Scientist: How does a small protein grip a surface that offers both a strand, with backbone groups to hydrogen-bond, and a greasy helix bordered by charges? That is the problem posed by our target, an ACT domain-containing protein from Candidatus Desantisbacteria.

The target sequence is: MLINADIIVLGKATSQFVTDSGLGGLISYRATVSLKILKANTREVMAVINEVSGGVDITREAAAKAALTRAVEKIDTDFAKELYETLEKQSSITLKITGIADISELNLINRLMRSFIEVKDSRVRNYSGSSATLEITLKRGNATDIARRLEQIKEQRIKAISAGQYDVEARVEK

The starting minibinder is: MVVYEAEDGRYIIKSSMELEDDGALTDPFTIEATSEVNDDYGGTLKLKFNAEENVLDLYVDIYRRR

In silico complex, binder last:
């Protein structure tokens, strides 16, 4: 299967002896599991998940395994949720444009968006009055890059009003 | 690390995690956890200890349950 990496998951785990004192022959270990979810195209950290757990058993190896197992079990639901949400939202930017004169101008803007190196695709989602919403799929870059590209267009004078993490607001000026 | 999307809406991730330990872990083992994200989606998180390389291999499979 050929797809670009959309998400990077970086992880680190530790396992360390804590004590065997006062545990009736048992051994205590502590484990940490740390995961970061990043957008591949921007290296933006989308989520950080850290868990710490202890494990107790009659051998060091069993205690260490128990600690790691409990840490993994703690992160599972939150990690799956964060990863799913990131995968569903990653590479998608909402562009809200006002001041559009007519459908011909909207179509021109949409086609120009597709010409940017950062843009994989651009689709018109709504057009009403002089306002439109475009859904931009990126292959690299971020919302700020799109805002810059919009202001560099020679064919239309477009002013970027704001750029959030997943959206850009812009206005066509005469 | 490679992340890729399956045709049917599944997402599969494979990666290796750095493990810093005190040498207690010598035998291979696997930790598997399965969770439900919501009514429509589930996921599996699996960590496999690779004793030869002293890393934890991470496998994630997120799928639509229908």
């Amino acid at each position: 299967m050929l797809i670009n990496a959309d998400i990077i998951v970086l992880g680190k785990a530790t396992s360390q002896f804590v004590t065997d004192s006062g545990l009736g022959g048992l051994i205590s270990y502590r484990a940490t599991v740390s995961l970061k979810i990043l957008k591949a195209n921007t290296r933006e950290v989308m989520a950080v998940i850290n868990e710490v757990s202890g494990g107790v058993d009659i051998t060091r190896e069993a205690a260490a395994k128990a600690a790691l197992t409990r840490a993994v079990e703690k992160i599972d639901t939150d990690f799956a949720k964060e990863l799913y949400e990131t995968l569903e939202k990653q590479s998608s930017i909402t562009l809200k444009i006002t001041g559009i004169a007519d459908i011909s101008e909207l179509n021109l803007i949409n086609r120009l968006m597709r010409s940017f190196i950062e843009v994989k695709d651009s689709r018109v989602r709504n057009y009403s009055g002089s306002s439109a919403t475009l859904e931009i799929t990126l292959k690299r870059g971020n919302a700020t890059d799109i805002a810059r590209r919009l202001e560099q267009i020679k064919e239309q004078r477009i002013k970027a009003i704001s750029a959030g993490q997943y959206d850009v607001e812009a206005r066509v000026e005469k | 690390m490679v992340v890729y999307e399956a045709e049917d809406g599944r997402y599969i991730i494979k990666s290796s995690m750095e493990l810093e330990d005190d040498g207690a872990l010598t035998d291979p083992f696997t930790i598997e956890a399965t969770s439900e994200v919501n009514d429509d989606y589930g996921g599996t998180l699996k960590l496999k200890f690779n004793a030869e390389e002293n890393v934890l291999d991470l496998y994630v499979d997120i799928y639509r349950r229908r």

Colleague: The starting design lays its second strand alongside the target's Gly11 to Ser15, reaches the target's Tyr29 and Glu61 with a loop, and covers the helix with its later strands. All structures and binding effects here are computational predictions rather than laboratory measurements.

Scientist: Take that design as the baseline, and make each substitution in the best binder so far. Is the variant with Asp21 to Arg and Asp22 to Lys a weaker or stronger partner?

Colleague: Weaker, by prediction. Asp21 only grazes the target's Ser15, but Asp22 hydrogen-bonds to the target's Tyr29 and Phe17 backbone. The variant cannot be placed reliably, so its contacts are unknown. Lysine cannot accept hydrogen bonds as aspartate does, which may matter, but neither substitution can be blamed individually.

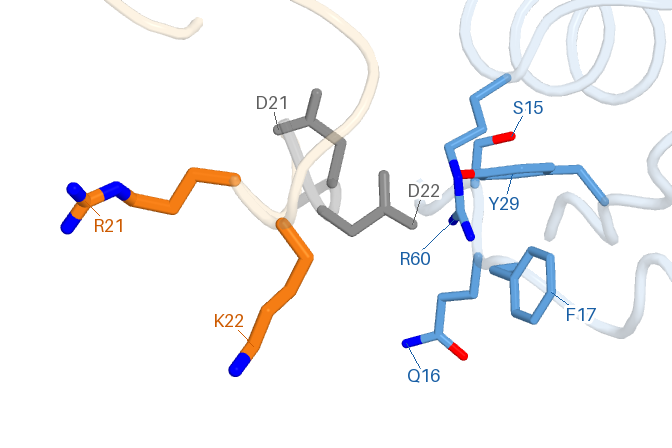
Asp21 to Arg and Asp22 to Lys, with old side chains gray, new ones orange, and the target's Ser15, Gln16, Phe17, Tyr29 and Arg60 blue. The close-ups each come from a single predicted structure, whose polar contacts are dashed; the text goes by what most predictions agree on, which may be fewer bonds.

Scientist: Should I expect Asp21 to Asn alone to boost binding?

Colleague: Yes, a boost is predicted, and Asn21 joins the baseline. It removes a charge while keeping the shape, and still just brushes the target's Ser15. The binder's Glu20 gains contact with the target's Thr14 but loses its salt bridge to Lys12, and the binder's Glu18 loses a backbone bond to Gly11. These contacts don't explain the gain.

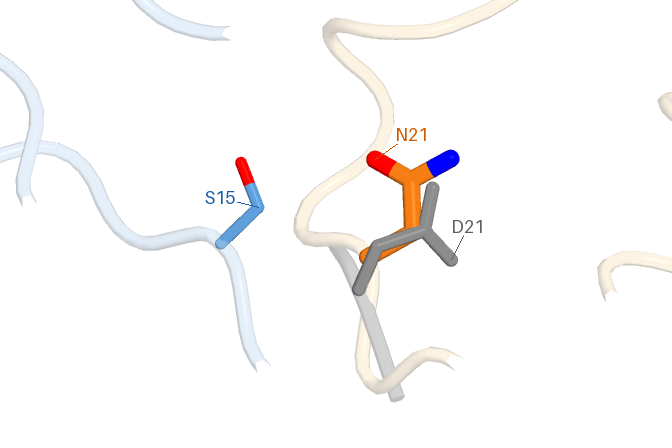
Asp21 to Asn, beside the target's Ser15.

Scientist: Does the Glu20 to Gln variant represent an improvement in binding?

Colleague: No; predicted binding is neither better nor worse, so Glu20 stays. Either residue touches the target's Thr14 and pairs with the backbone of Ala13 and Ser15. Main-chain bonds need no side-chain charge, which probably explains the tolerance.

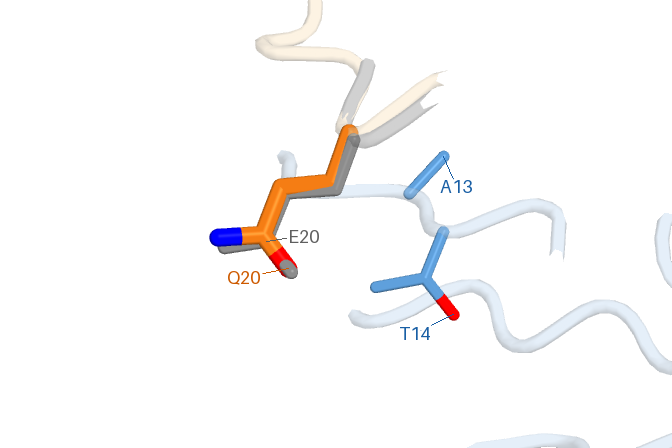
Glu20 to Gln, with the target's Ala13 and Thr14.

Scientist: Is the Phe29 to Val variant a weaker or stronger partner?

Colleague: Weaker, the model suggests. Both side chains lie against the target's Lys65, but the binder's Leu25 loses that lysine, and its Thr26 and Asp27 lose backbone bonds to the target's Glu61. Gains elsewhere, including the salt bridge to the target's Lys12, don't compensate. The larger ring may help support this loop.

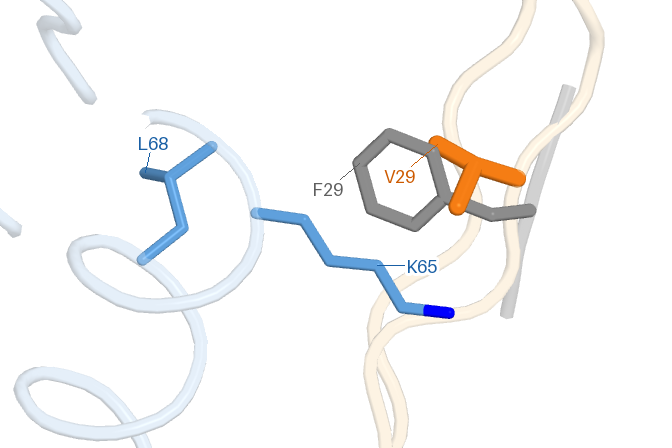
Phe29 to Val, near the target's Lys65 and Leu68.

Scientist: Should I expect Leu19 to Phe, together with Ile31 to Val, to boost binding?

Colleague: No, expect no real change, and the baseline stands. Leu19 touches the target's Ala13 and Thr14, and phenylalanine extends that reach to Ser15 and Leu68. Shortening Ile31 keeps the target's Thr69 and Val72 but gives up Leu68. One residue may cover what the other vacates, though the pair doesn't separate their effects.

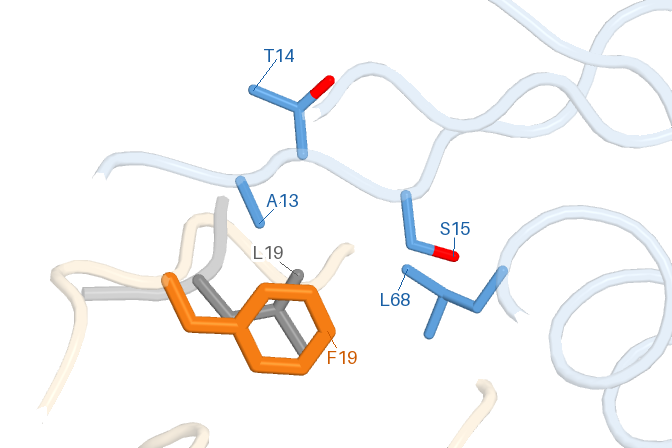
Leu19 to Phe, with the target's Ala13, Thr14, Ser15 and Leu68.

Scientist: Does Glu18 to Ala improve binding?

Colleague: No, it is predicted to be about level, so Glu18 remains. Its link to the target's Ala13 runs backbone to backbone, and alanine keeps it. The side chain seems to contribute little.

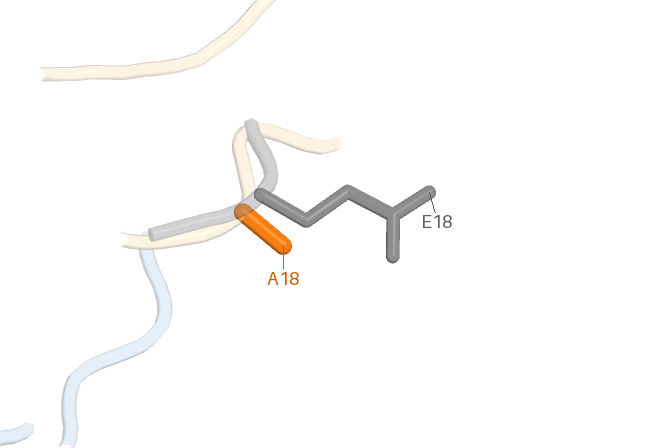
Glu18 to Ala, with no target residue close enough to be drawn.

Scientist: Is the Ala33 to Asp variant a weaker or stronger partner?

Colleague: Apparently neither, in the predictions, and Ala33 is kept. Alanine rests against the target's Asp76. Aspartate also reaches Glu73, but brings its negative charge close to Asp76, and the binder's Leu45 loses the target's Val72. Added contact may offset the repulsion, or water may screen it.

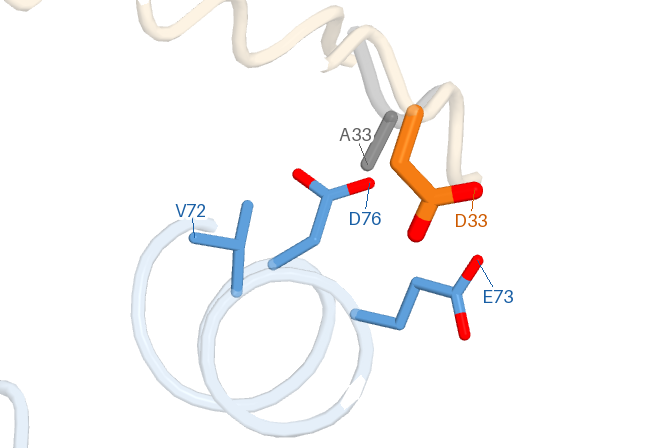
Ala33 to Asp, with the target's Val72, Glu73 and Asp76.

Scientist: Should I expect Val60 to Thr to boost binding?

Colleague: No, expect much the same binding, so Val60 stays. Threonine has nearly valine's shape, with a hydroxyl replacing a methyl, and keeps the contact with the target's Phe79. The binder's Glu20 regains the target's Lys12 and its Leu58 meets the target's Leu35, without a net benefit. Shape may be enough here.

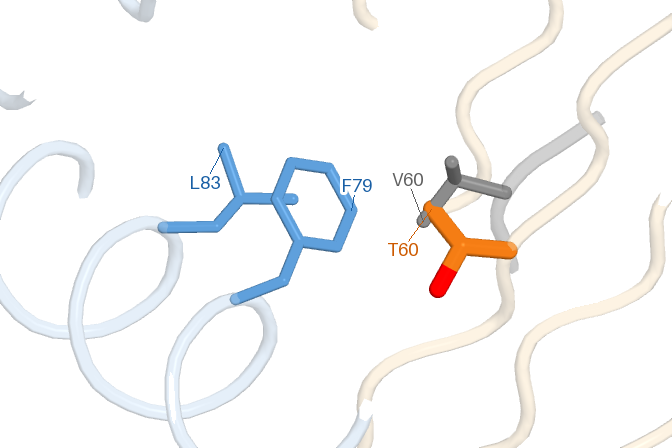
Val60 to Thr, near the target's Phe79 and Leu83.

Scientist: Does the Leu56 to Phe variant represent an improvement?

Colleague: Yes, a predicted improvement, and Phe56 enters the baseline. Leucine hardly reaches the target's Ala13 and Leu68, whereas the ring settles against Leu68, plausibly filling a hydrophobic gap. The binder's Val60 gains the target's Leu83, and its Ile62 and Arg64 engage Tyr84. The loop's backbone bonds to the target's Glu61 drop out, so losing those need not be decisive.

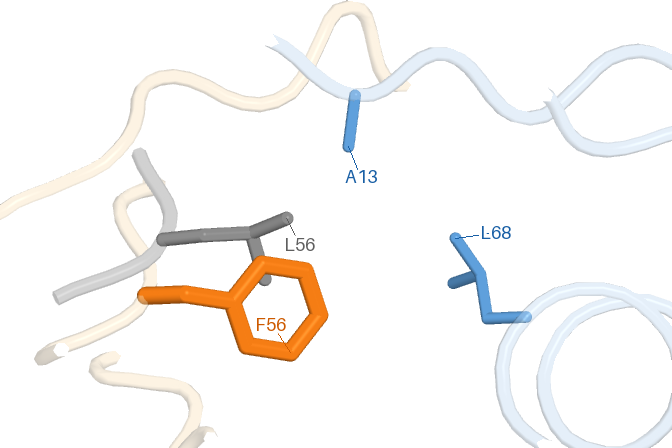
Leu56 to Phe, with the target's Ala13 and Leu68.

Scientist: Is the variant with Val3 to Leu and Ala6 to Lys a weaker or stronger partner?

Colleague: Stronger, according to the model, and both are carried forward. Val3 only skims the target's Ile3, Ala5, Ile7 and Leu87, and neither Leu3 nor either residue at position 6 holds a lasting contact. Instead, the binder repositions. Its Ile12 meets the target's Ala5 and hydrogen-bonds with Asp6, while some contacts with the target's Val9 and Thr14 disappear. Extended strand pairing may explain the gain, but neither substitution can be credited alone.

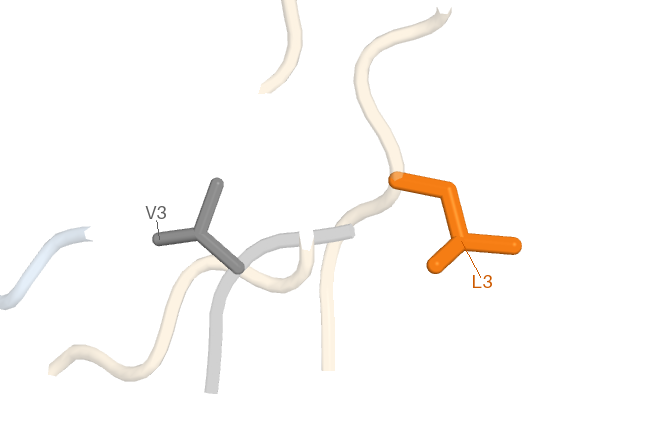
Val3 to Leu, with the old binder overlaid on the new pose and no target residue near enough to be drawn.

Scientist: Should I expect Leu47 to Glu to boost binding?

Colleague: No, expect a steep decline. Both residues touch the target's Val72, but glutamate presses a carboxylate against a side chain that cannot replace its surrounding water. That cost probably outweighs the new hydrogen bonds from the binder's Tyr11 and Ser35 to the target's Ser91 and Asp76.

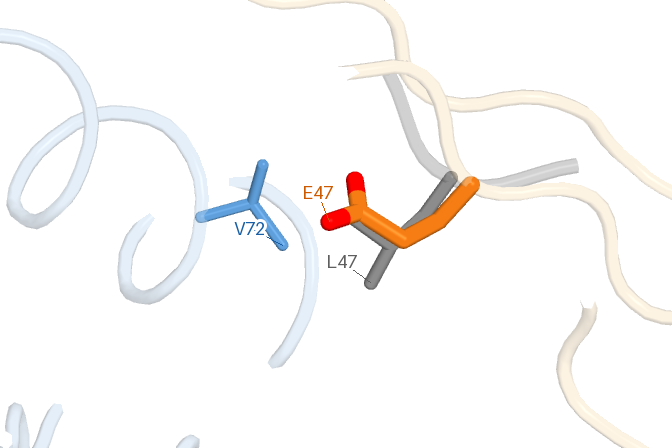
Leu47 to Glu, against the target's Val72.

Scientist: Does Asp27 to Glu improve binding?

Colleague: No, a regression is predicted. In the current baseline, Asp27 again bonds through its backbone to the target's Glu61, with their like charges close together. Glutamate keeps the bond and eases that crowding, while farther off the binder's Ile62 loses the target's Ala80. The local contacts don't account for the decline; aspartate may simply suit the loop's shape.

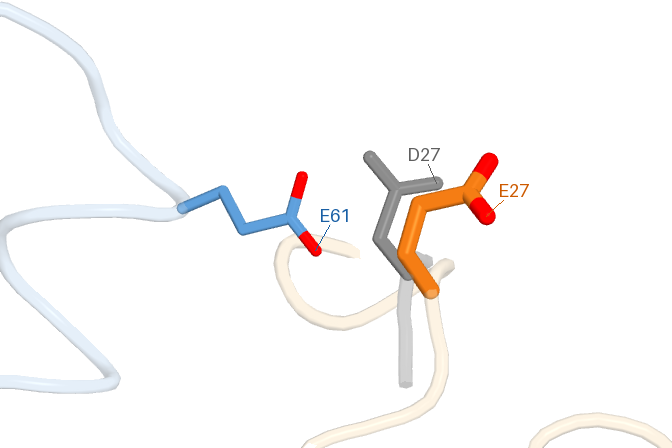
Asp27 to Glu, beside the target's Glu61.

Scientist: Is the Leu19 to Glu variant a weaker or stronger partner?

Colleague: Much weaker, the prediction says. Leucine covers the target's Ala13. Glutamate touches Lys12 as well, but forms no salt bridge with it. Since phenylalanine is tolerated here in the earlier pair, I infer that this position needs a nonpolar side chain more than a particular shape.

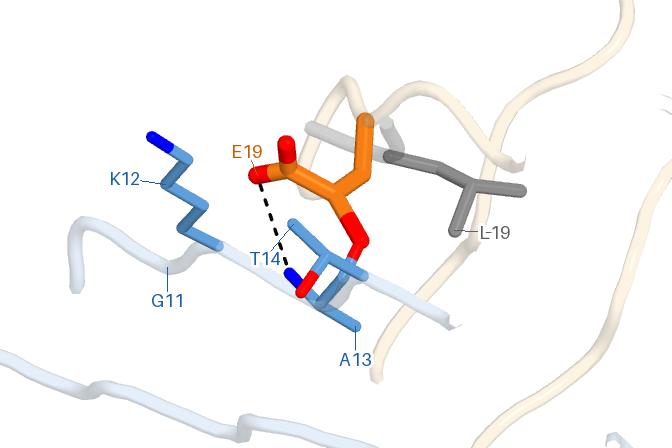
Leu19 to Glu, along the target's Gly11, Lys12, Ala13 and Thr14.

Scientist: Should I expect Val37 to Met to boost binding?

Colleague: No, expect a large drop. Valine nestles among the target's Ala80, Lys81 and Tyr84, and methionine loses the tyrosine. The binder's Leu45 and Ile62 also lose the target's Val72 and Ala80, respectively. A long, flexible chain probably disturbs a fit that suits a compact, branched one.

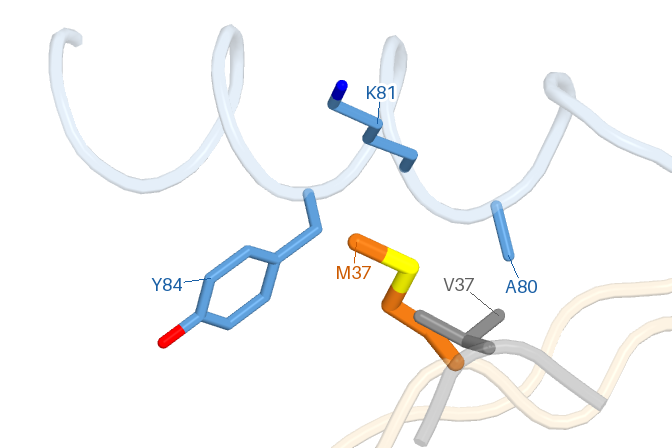
Val37 to Met, with the target's Ala80, Lys81 and Tyr84.

Scientist: Does Ile31 to Val, now on its own, represent an improvement?

Colleague: No, a major regression in predicted binding. Isoleucine spans the target's Leu68, Thr69 and Val72, while valine retains only Val72. The binder's Ser35 also loses its backbone bond to the target's Asp76. The earlier, neutral pairing with Phe19 might reflect that ring covering Leu68, although the baseline has changed since then too.

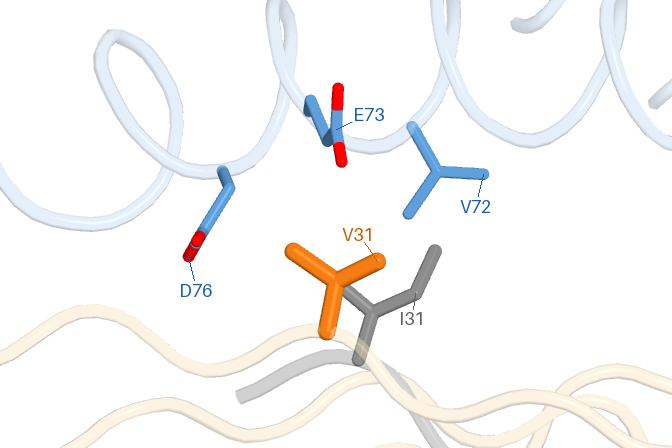
Ile31 to Val, with the old binder overlaid on the new pose, near the target's Val72, Glu73 and Asp76.

Scientist: Is the Leu45 to Trp variant a weaker or stronger partner?

Colleague: Far weaker, as modelled. Leucine sits among the target's Leu35, Val72, Asp76 and Phe79. Tryptophan keeps them all, adds Ile75 and hydrogen-bonds to Asp76, while the binder's Ser35 loses its backbone bond to that aspartate. The added contacts alone wouldn't suggest this result; perhaps the ring is too bulky for an already filled space.

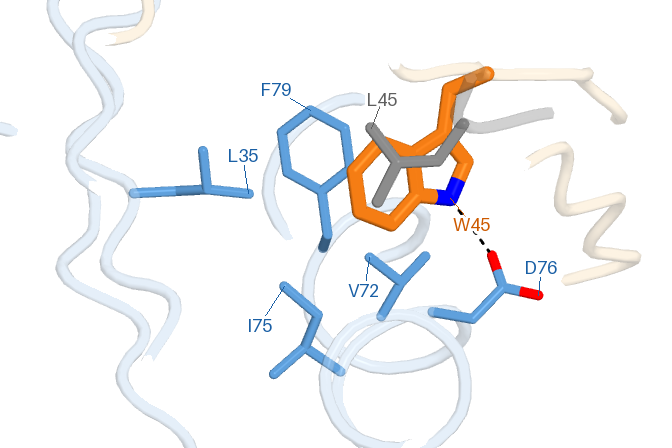
Leu45 to Trp, among the target's Leu35, Val72, Ile75, Asp76 and Phe79.

Scientist: Should I expect Met17 to Asp to boost binding?

Colleague: No, a sharp decline is expected. Methionine lies along the target's Gly11, Lys12 and Ala13. Aspartate reaches only Gly11, hydrogen-bonding to its backbone. The binder moves, and its Ile12 loses the target's Ala5 and Asp6. A short, charged group seems a poor replacement for nonpolar cover over the strand.

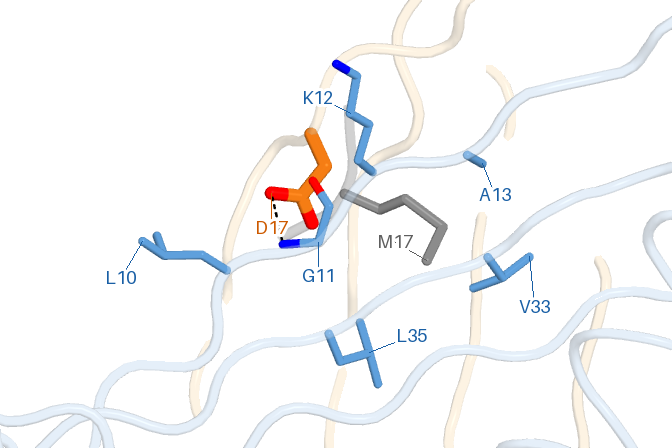
Met17 to Asp, with the target's Leu10 to Ala13, Val33 and Leu35.

Scientist: Which design comes out best overall?

Colleague: The one carrying Val3 to Leu, Ala6 to Lys, Asp21 to Asn and Leu56 to Phe. It is predicted to bind far better than the start, with a confidently modelled interface.

Its sequence is: MVLYEKEDGRYIIKSSMELENDGALTDPFTIEATSEVNDDYGGTLKLKFNAEENVFDLYVDIYRRR

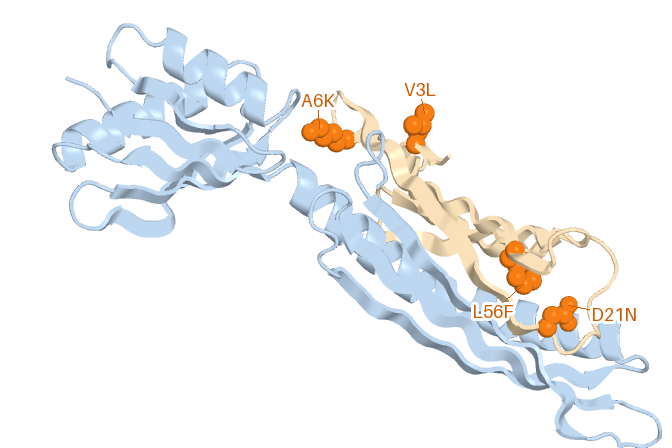
The final complex, with the target pale blue, the binder pale orange, and side chains that differ from the start as orange spheres.

Scientist: So what does this target want from a binder?

Colleague: The predictions favor a long backbone pairing, from the binder's Ile12 to Glu20, along the target's Asp6 to Ser15. The binder's positions 18 and 20 tolerate losing their charge, whereas Met17 and Leu19 appear to need nonpolar side chains. Around the loop, the favored binder has neutral Asn21, Asp22 bonding to the target's Tyr29 and Arg60, Asp27 beside its Glu61, and Phe29 against its Lys65.

Over the target's helix, they favor hydrophobic residues of the right size: Phe56 against Leu68, Ile31 across Leu68 to Val72, Leu47 against Val72, Leu45 between Val72 and Phe79, and Val37 beside Ala80 and Tyr84. They argue against acids at binder positions 17, 19 and 47, making 21 and 22 both basic, shrinking 29 or 31 alone, and enlarging 37 or 45, even when the larger side chain touches more of the target.